Researcher: The target is a Desulfurella protein containing a dinitrogenase iron-molybdenum cofactor biosynthesis domain. The site spans strands, adjoining loops and part of a helix, and the binder is an antibody Fv.

Target: MKIAIPVKDNSLEIFPRTGQAPYFAIFNDSKFSHLVKNTIEEHDEENASIDHVEFHRKQVEALGDIDAVLVLKIGKHIKQALEEKNIQIIEFPNSDYKNAKELIENYNNKK

Starting binder: VH: EVQLQQSGAELVKPGASVKLSCTASGFKFLFYQMHWVKQRPEKGLEWIGRILVIINLIKYDPKFQDKATITADTSSNTAYLQLSSLTSEDTAVYYCAGSNSVSLKYWGQGTTLTVSS VL: DIQMTQSPASLSASVGETVTITCRASGNIGDNVAWYQQKQGKSPQLLVYNADKLADGVPSRFSGSGSGTQYSLKINSLQPEDFGSYYCQHTLDYPFTFGGGTKLEIK

This is the structural model for those sequences.
Amino acid sequence: MKIAIPVKDNSLEIFPRTGQAPYFAIFNDSKFSHLVKNTIEEHDEENASIDHVEFHRKQVEALGDIDAVLVLKIGKHIKQALEEKNIQIIEFPNSDYKNAKELIENYNNKK
Amino acid sequence: EVQLQQSGAELVKPGASVKLSCTASGFKFLFYQMHWVKQRPEKGLEWIGRILVIINLIKYDPKFQDKATITADTSSNTAYLQLSSLTSEDTAVYYCAGSNSVSLKYWGQGTTLTVSS
Amino acid sequence: DIQMTQSPASLSASVGETVTITCRASGNIGDNVAWYQQKQGKSPQLLVYNADKLADGVPSRFSGSGSGTQYSLKINSLQPEDFGSYYCQHTLDYPFTFGGGTKLEIK
């Protein structure tokens, strides 16, 4: 099971806007594997003169063969690009965890 | 095509425990966020908690933290809600509900729990 | 924790009328609102998510709106099948609390 999480840098701090994340952290069977550098679109997602979906298709292709993304927020164009590749999108609020490794490796020890 | 099938009605005595089940079909269970919701007679909906199945991440409303235990078994595509130290306040219909997001797109049929002396 | 204050608690209306149900959040929740319909004896069903997105298969006479702390569900031209209970829920963060509900009855 390969999971991608948008992150700020090699600290693996979770990045809240998926399409604008500098990196994606790739986890393989709940273990951190590597970072994928993301090409950040400098234009507003609202700019209709730009083919935002095609830009995000290239971002998604760079992720390789992944099963799911775990994200805080996701824009409509990158969401479409992920769905085209049958990649599952799990949107979840997460006020308790700032770090992708802690999120993936941390079990709910309260119960 | 997506279905959440819940276990049958329960009649139990105060002080006992009960384990309710919710079996998913039609979508891959691993990608579910499975929620549990309580509804007492003439009361509204109360959110109990959620399991994010893919990473086994479980969160509760604080008022259910010591009452409820949510688990999942990916081999049987089943989520569970265990309720302990039952009182008459636990008499309710319990729903499982979920999808791959926080909105509750799919709902089970509900399980009626009656706690009676 | 965010509280959702739903109003009115009950509402009587006739077939063909337009009704509006409101929810007020105790803090800014952006577009993190869902609306549910529950017919008597049945499970709730999702109507609206992300404040204004209509769920699949929901008739277009339903619409959601709002932002910040104020949210509304509008039902145009009520049909007999629309009578029942309605709930808002915020989806910002744990706990994902529901509003108190609105019972919509035939006049």

Modeller: All structures and outcomes here are computed predictions, untested by experiment. Numbering runs sequentially along each chain, without an antibody scheme.

Researcher: If the starting design acquires heavy-chain F27P/F31N and light-chain L92I, which way does binding move?

Modeller: Sharply downward, the predictions say. Both phenylalanines originally lie against target Q88, with F31 also meeting target M1, while light-chain L92 grazes target P93. The variant has no reliable placement, so blaming lost aromatic packing is an inference.

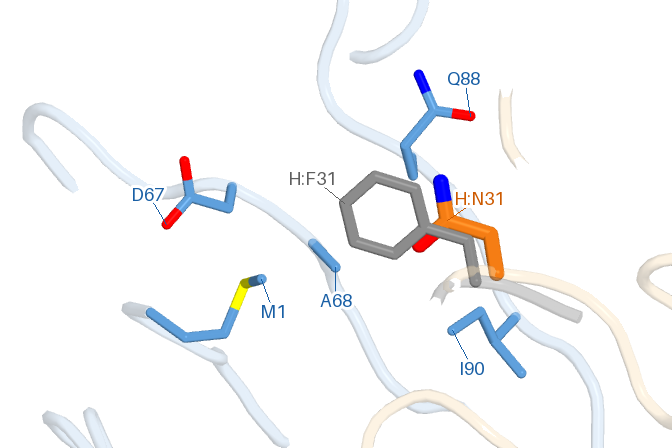
Heavy-chain F31N, old side chain gray and new orange, with target M1, Q88 and I90 in blue. Throughout, dashed lines are the polar contacts of just the one model drawn; the text counts only contacts that most of the models share.

Researcher: Is heavy-chain L30F/F31L with light-chain D93V/Y94K predicted to bind more strongly?

Modeller: No, it appears far weaker. The edits replace two residues covering target M1 and the aspartate that hydrogen-bonds to target S95. Valine's side chain cannot make that bond, but the new contacts are too uncertain to describe.

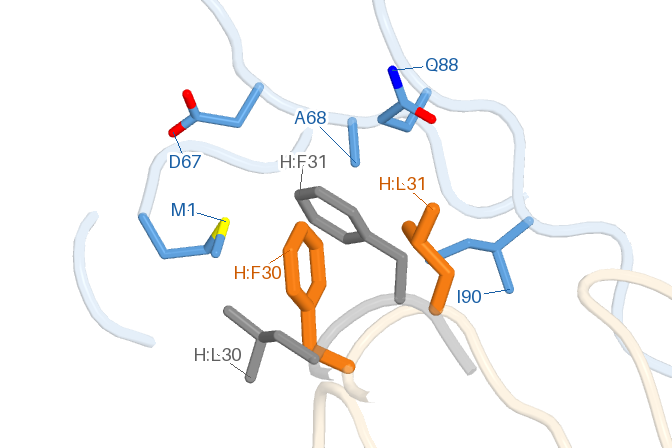
Heavy-chain L30F/F31L with target M1, A68 and Q88.

Researcher: Would heavy-chain F31E/Q33Y make binding worse or better?

Modeller: Much worse, as modelled. Heavy-chain Q33 starts against target I90, hydrogen-bonded to the target E91 backbone. Tyrosine might crowd that spot, and glutamate would bring charge near the target's nonpolar M1, though no dependable arrangement emerges.

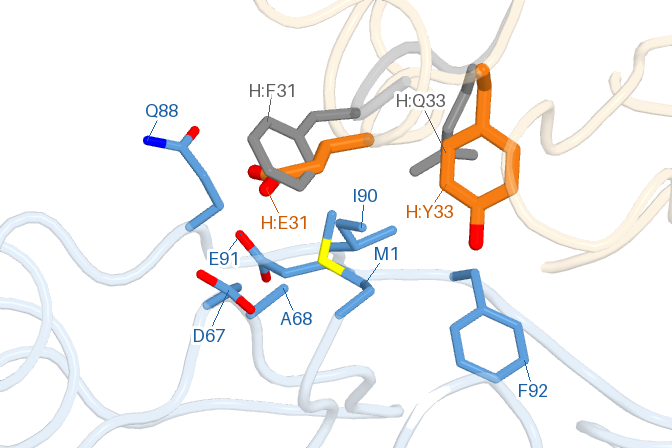
Heavy-chain F31E/Q33Y laid onto the earlier design's pose, with target M1, I90 and E91.

Researcher: What does heavy-chain V102L with light-chain N32Y/L92Y do to affinity?

Modeller: It raises predicted affinity, making this the current lead. Where valine meets only target P93, the longer leucine spans E91, F92 and P93. Light-chain Y92 rests against target N94, their backbones hydrogen-bonded, while light-chain Y32 only skims the surface. Heavy-chain I58 gains a backbone hydrogen bond to target N109, but heavy-chain K59 loses its salt bridge to target D96. Broader coverage plausibly outweighs that loss.

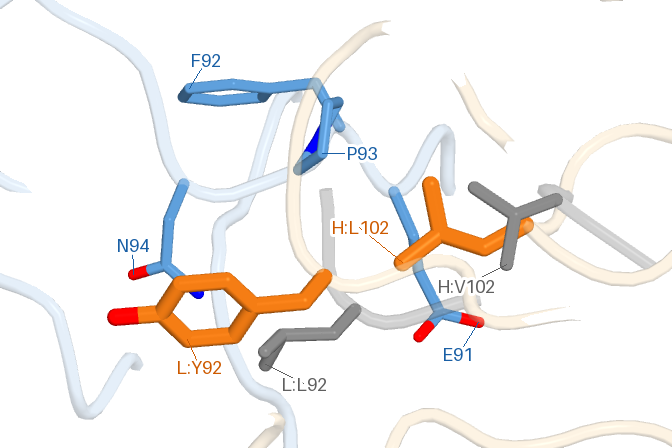
Heavy-chain V102L and light-chain L92Y with target E91, F92, P93 and N94.

Researcher: Suppose the current lead takes heavy-chain L52F/I54D and light-chain D93Q. Where does binding go?

Modeller: Steeply down, by prediction. Heavy-chain I54 nestles among target M1, I3 and I90, a hydrophobic patch where burying aspartate should be costly. That is one possible cause, since the variant cannot be placed with confidence.

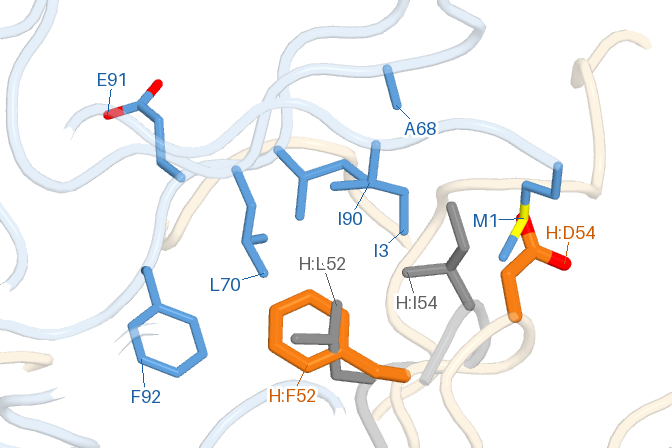
Heavy-chain L52F/I54D with target M1, I3 and I90.

Researcher: Does heavy-chain I58F with light-chain Y92F/D93L bind more tightly?

Modeller: No, it is predicted to bind more weakly. Heavy-chain F58 adds packing against target N109 and K111. Both light-chain replacements still meet target N94, but position 92 loses its backbone hydrogen bond. That bond does not use tyrosine's hydroxyl, so the loop may have shifted.

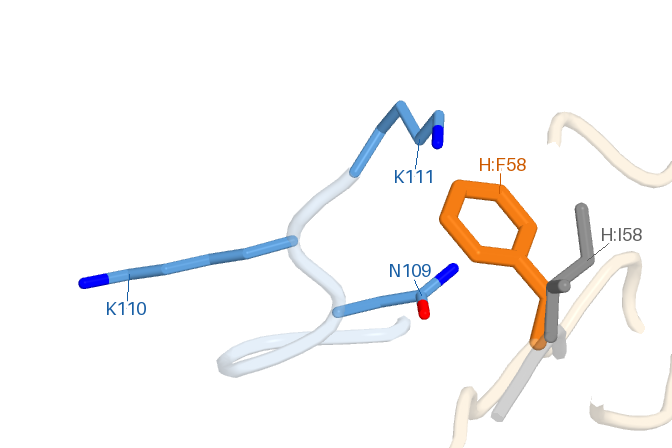
Heavy-chain I58F with target N109, K110 and K111.

Researcher: Is binding better or worse with heavy-chain F31I/S101D/L102V and light-chain Y32S?

Modeller: Far worse, as computed. Heavy-chain position 31 keeps target Q88 but loses A68 and I90, and heavy-chain V102 merely brushes target E91. The new aspartate sits near that glutamate, suggesting repulsion, and the backbone hydrogen bond between heavy-chain N100 and target E91 disappears.

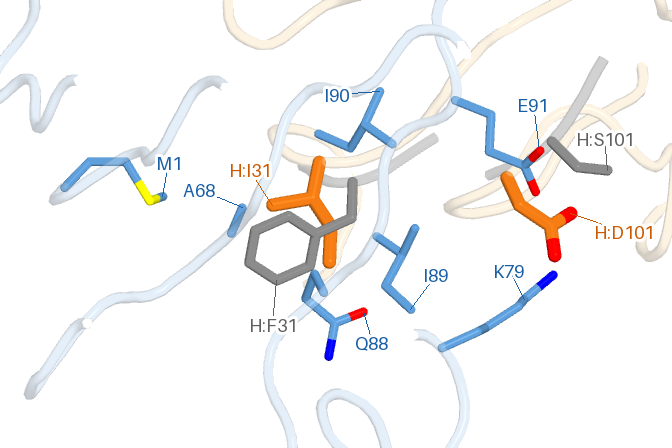
Heavy-chain F31I/S101D with target Q88, I90 and E91.

Researcher: How does heavy-chain F31I/L57F/L102A affect affinity?

Modeller: It greatly lowers expected affinity. In the current lead, heavy-chain L57 lies against target Y97 and N106. Its replacement's contacts are unknown because no trustworthy pose results. The smaller side chains at 31 and 102 could give up nonpolar packing.

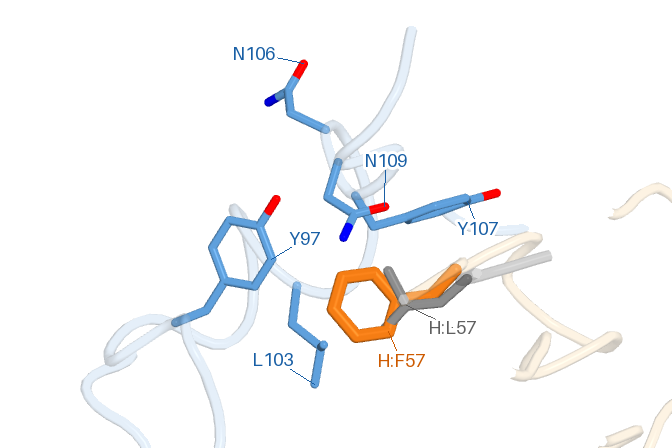
Heavy-chain L57F with target Y97, L103 and N106.

Researcher: Is heavy-chain F27V/F31H a favourable change?

Modeller: No, it is predicted to be strongly unfavourable. Heavy-chain F27 only grazes target Q88, whereas F31 covers target A68, Q88 and I90. Smaller, more polar histidine may suit that surface poorly, although the variant's placement is unresolved.

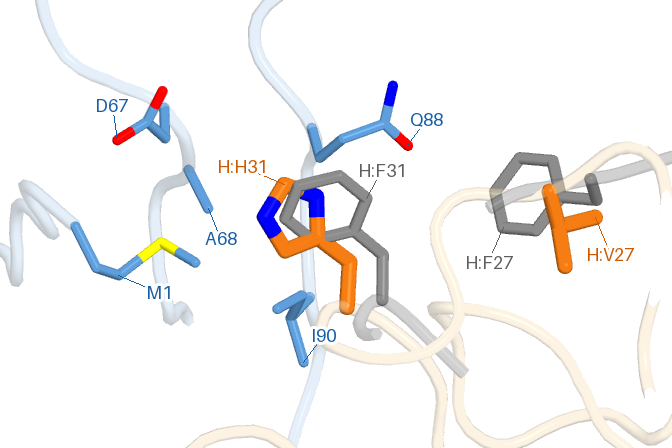
Heavy-chain F27V/F31H with target A68, Q88 and I90.

Researcher: Which way would heavy-chain Q33H with light-chain D93E move binding?

Modeller: Upward, by prediction, so this becomes the current lead. Histidine keeps the hydrogen bond to the target E91 backbone and adds packing against target F92, so its ring may usefully do both jobs. Heavy-chain N56 also gains contact with target Y107. Against that, light-chain E93 hardly reaches target N94, and heavy-chain I58 loses its bond to target N109.

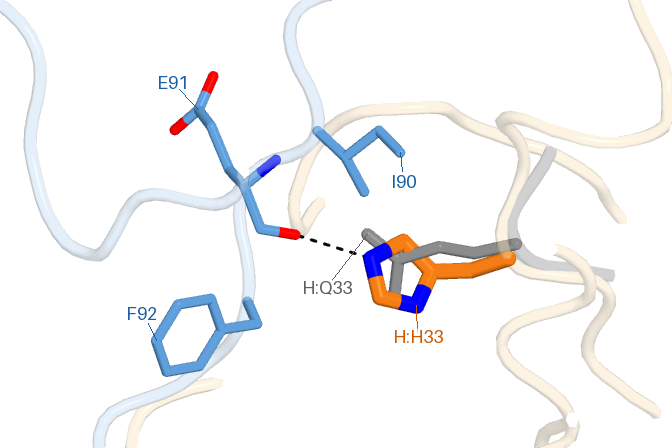
Heavy-chain Q33H with target I90, E91 and F92.

Researcher: Is stronger binding expected from heavy-chain H33N/I54M/N100S with light-chain Y92G?

Modeller: No, weaker binding is expected. Methionine preserves isoleucine's contacts, and serine adds a hydrogen bond to the target I89 backbone. However, asparagine gives up target F92, and glycine loses the packing and backbone bond at target N94. Those losses probably dominate.

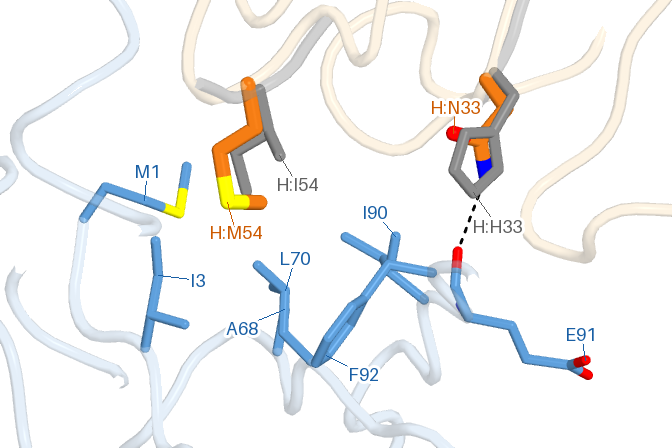
Heavy-chain H33N/I54M with target M1, I3, E91 and F92.

Researcher: Would heavy-chain V53P/I54L/I55L with light-chain G30D leave the binder worse or better?

Modeller: Better in predicted binding, and it becomes the current lead. Light-chain D30 forms a salt bridge with target K73, where glycine has no lasting contact. Heavy-chain L55 reaches target I104 as well as L103, while heavy-chain L54 keeps target M1 and I3 but releases I90. The proline makes no consistent contact, though it might shape the loop. Charge pairing and repacking could both contribute.

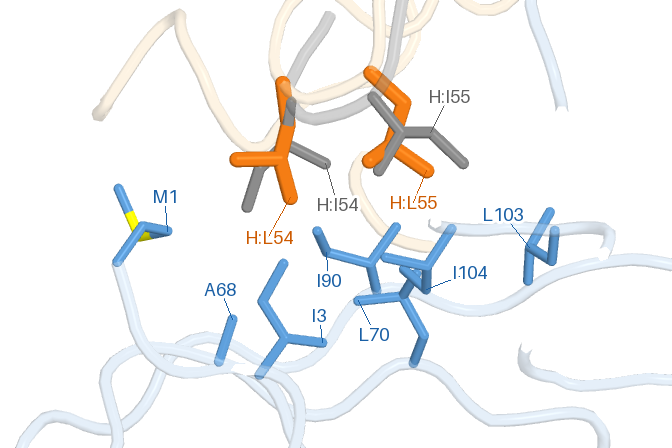
Heavy-chain I54L/I55L with target M1, I3, L103 and I104.

Researcher: What happens to affinity with heavy-chain F31L/L57V/I58R?

Modeller: Computed affinity falls a long way. Heavy-chain L31 touches the same residues as phenylalanine, so those contacts do not explain it. Heavy-chain position 57 moves from target F92 to N108, heavy-chain L55 loses target L103, and the arginine only skims the target's tail. Disturbed hydrophobic packing may be responsible.

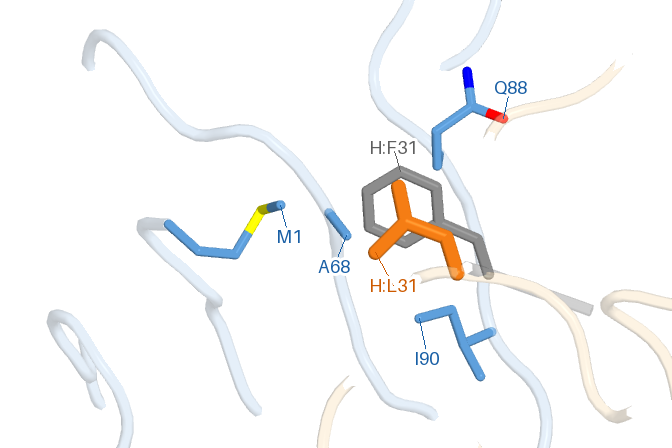
Heavy-chain F31L with target M1, A68, Q88 and I90.

Researcher: Does heavy-chain L54E/N100R/L102F favour binding?

Modeller: No, the prediction is very unfavourable. Glutamate replaces a leucine lying against target M1 and I3, and bulkier residues replace two that fit along target E91. Buried charge and crowding are both plausible, but there is no credible pose to judge from.

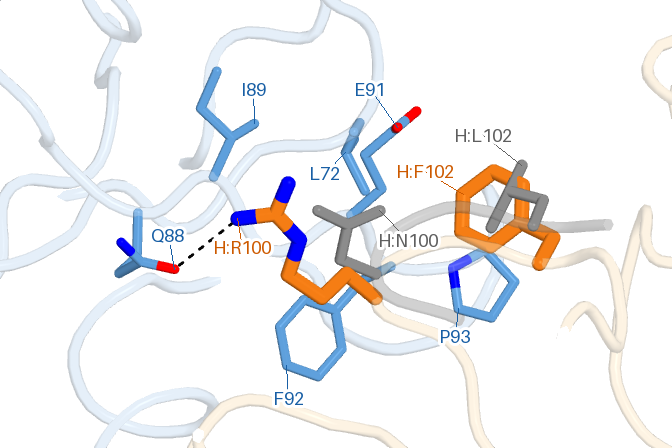
Heavy-chain N100R/L102F with target E91, F92 and P93.

Researcher: Where would binding move with heavy-chain K28R/F31Y and light-chain Y32E/Y94W?

Modeller: Probably nowhere; predicted binding stays about level, and the current lead stands. Heavy-chain Y31 retains phenylalanine's contacts and light-chain W94 still meets target P93, consistent with conservative aromatic swaps. Heavy-chain R28 has less contact with target Q88 than lysine does, and light-chain E32 just grazes target K73.

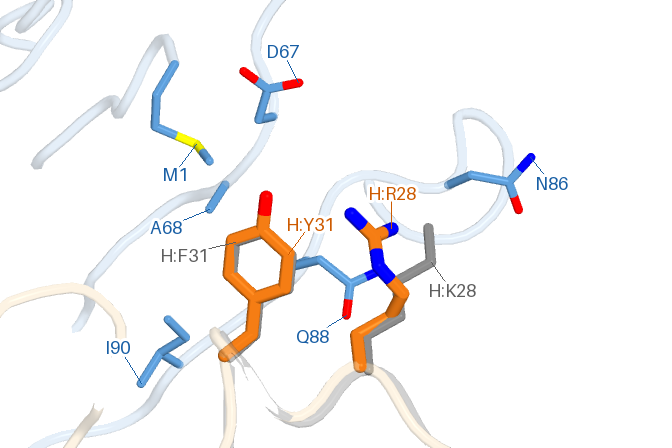
Heavy-chain K28R/F31Y with target M1, A68, Q88 and I90.

Researcher: Which design is best overall?

Modeller: The one carrying heavy-chain Q33H/V53P/I54L/I55L/V102L and light-chain G30D/N32Y/L92Y/D93E. It is predicted to bind far better than the start, with a confidently modelled interface.

Final binder: VH: EVQLQQSGAELVKPGASVKLSCTASGFKFLFYHMHWVKQRPEKGLEWIGRILPLLNLIKYDPKFQDKATITADTSSNTAYLQLSSLTSEDTAVYYCAGSNSLSLKYWGQGTTLTVSS VL: DIQMTQSPASLSASVGETVTITCRASGNIDDYVAWYQQKQGKSPQLLVYNADKLADGVPSRFSGSGSGTQYSLKINSLQPEDFGSYYCQHTYEYPFTFGGGTKLEIK

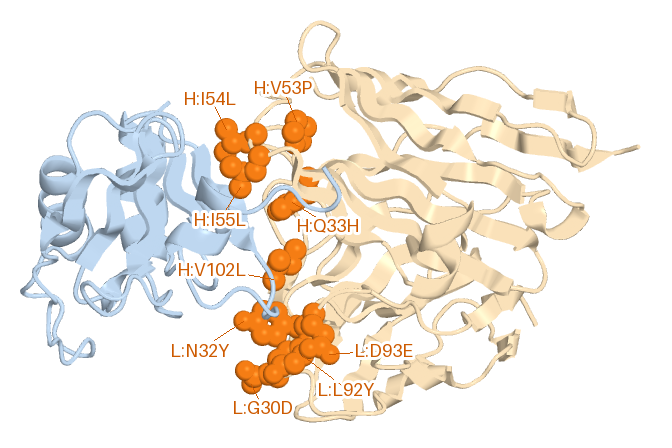
The final complex, target pale blue and binder pale orange, with side chains that differ from the start as orange spheres.

Researcher: What does this target want from a binder?

Modeller: The predictions favour hydrophobic packing around backbone hydrogen bonds, although the edits come in groups, so each position's preference is inferred. On the heavy chain, they favour phenylalanine or tyrosine at 31 over target M1, A68, Q88 and I90, and leucines at 54 and 55 against target M1, I3, L103 and I104. Heavy-chain H33 and N100 bond to the target E91 backbone, while leucines at 52, 57 and 102 surround target F92.

On the light chain, they favour tyrosine at 92 beside target N94, aromatics at 94 and 96 against target P93, and aspartate at 30 opposite target K73.

Designs predicted to bind more weakly suggest what to avoid: losing the six-membered ring at heavy-chain 31, placing acids at heavy-chain 54 or 101, shrinking or enlarging heavy-chain L102, and disturbing the backbone bonds to target E91 and N94.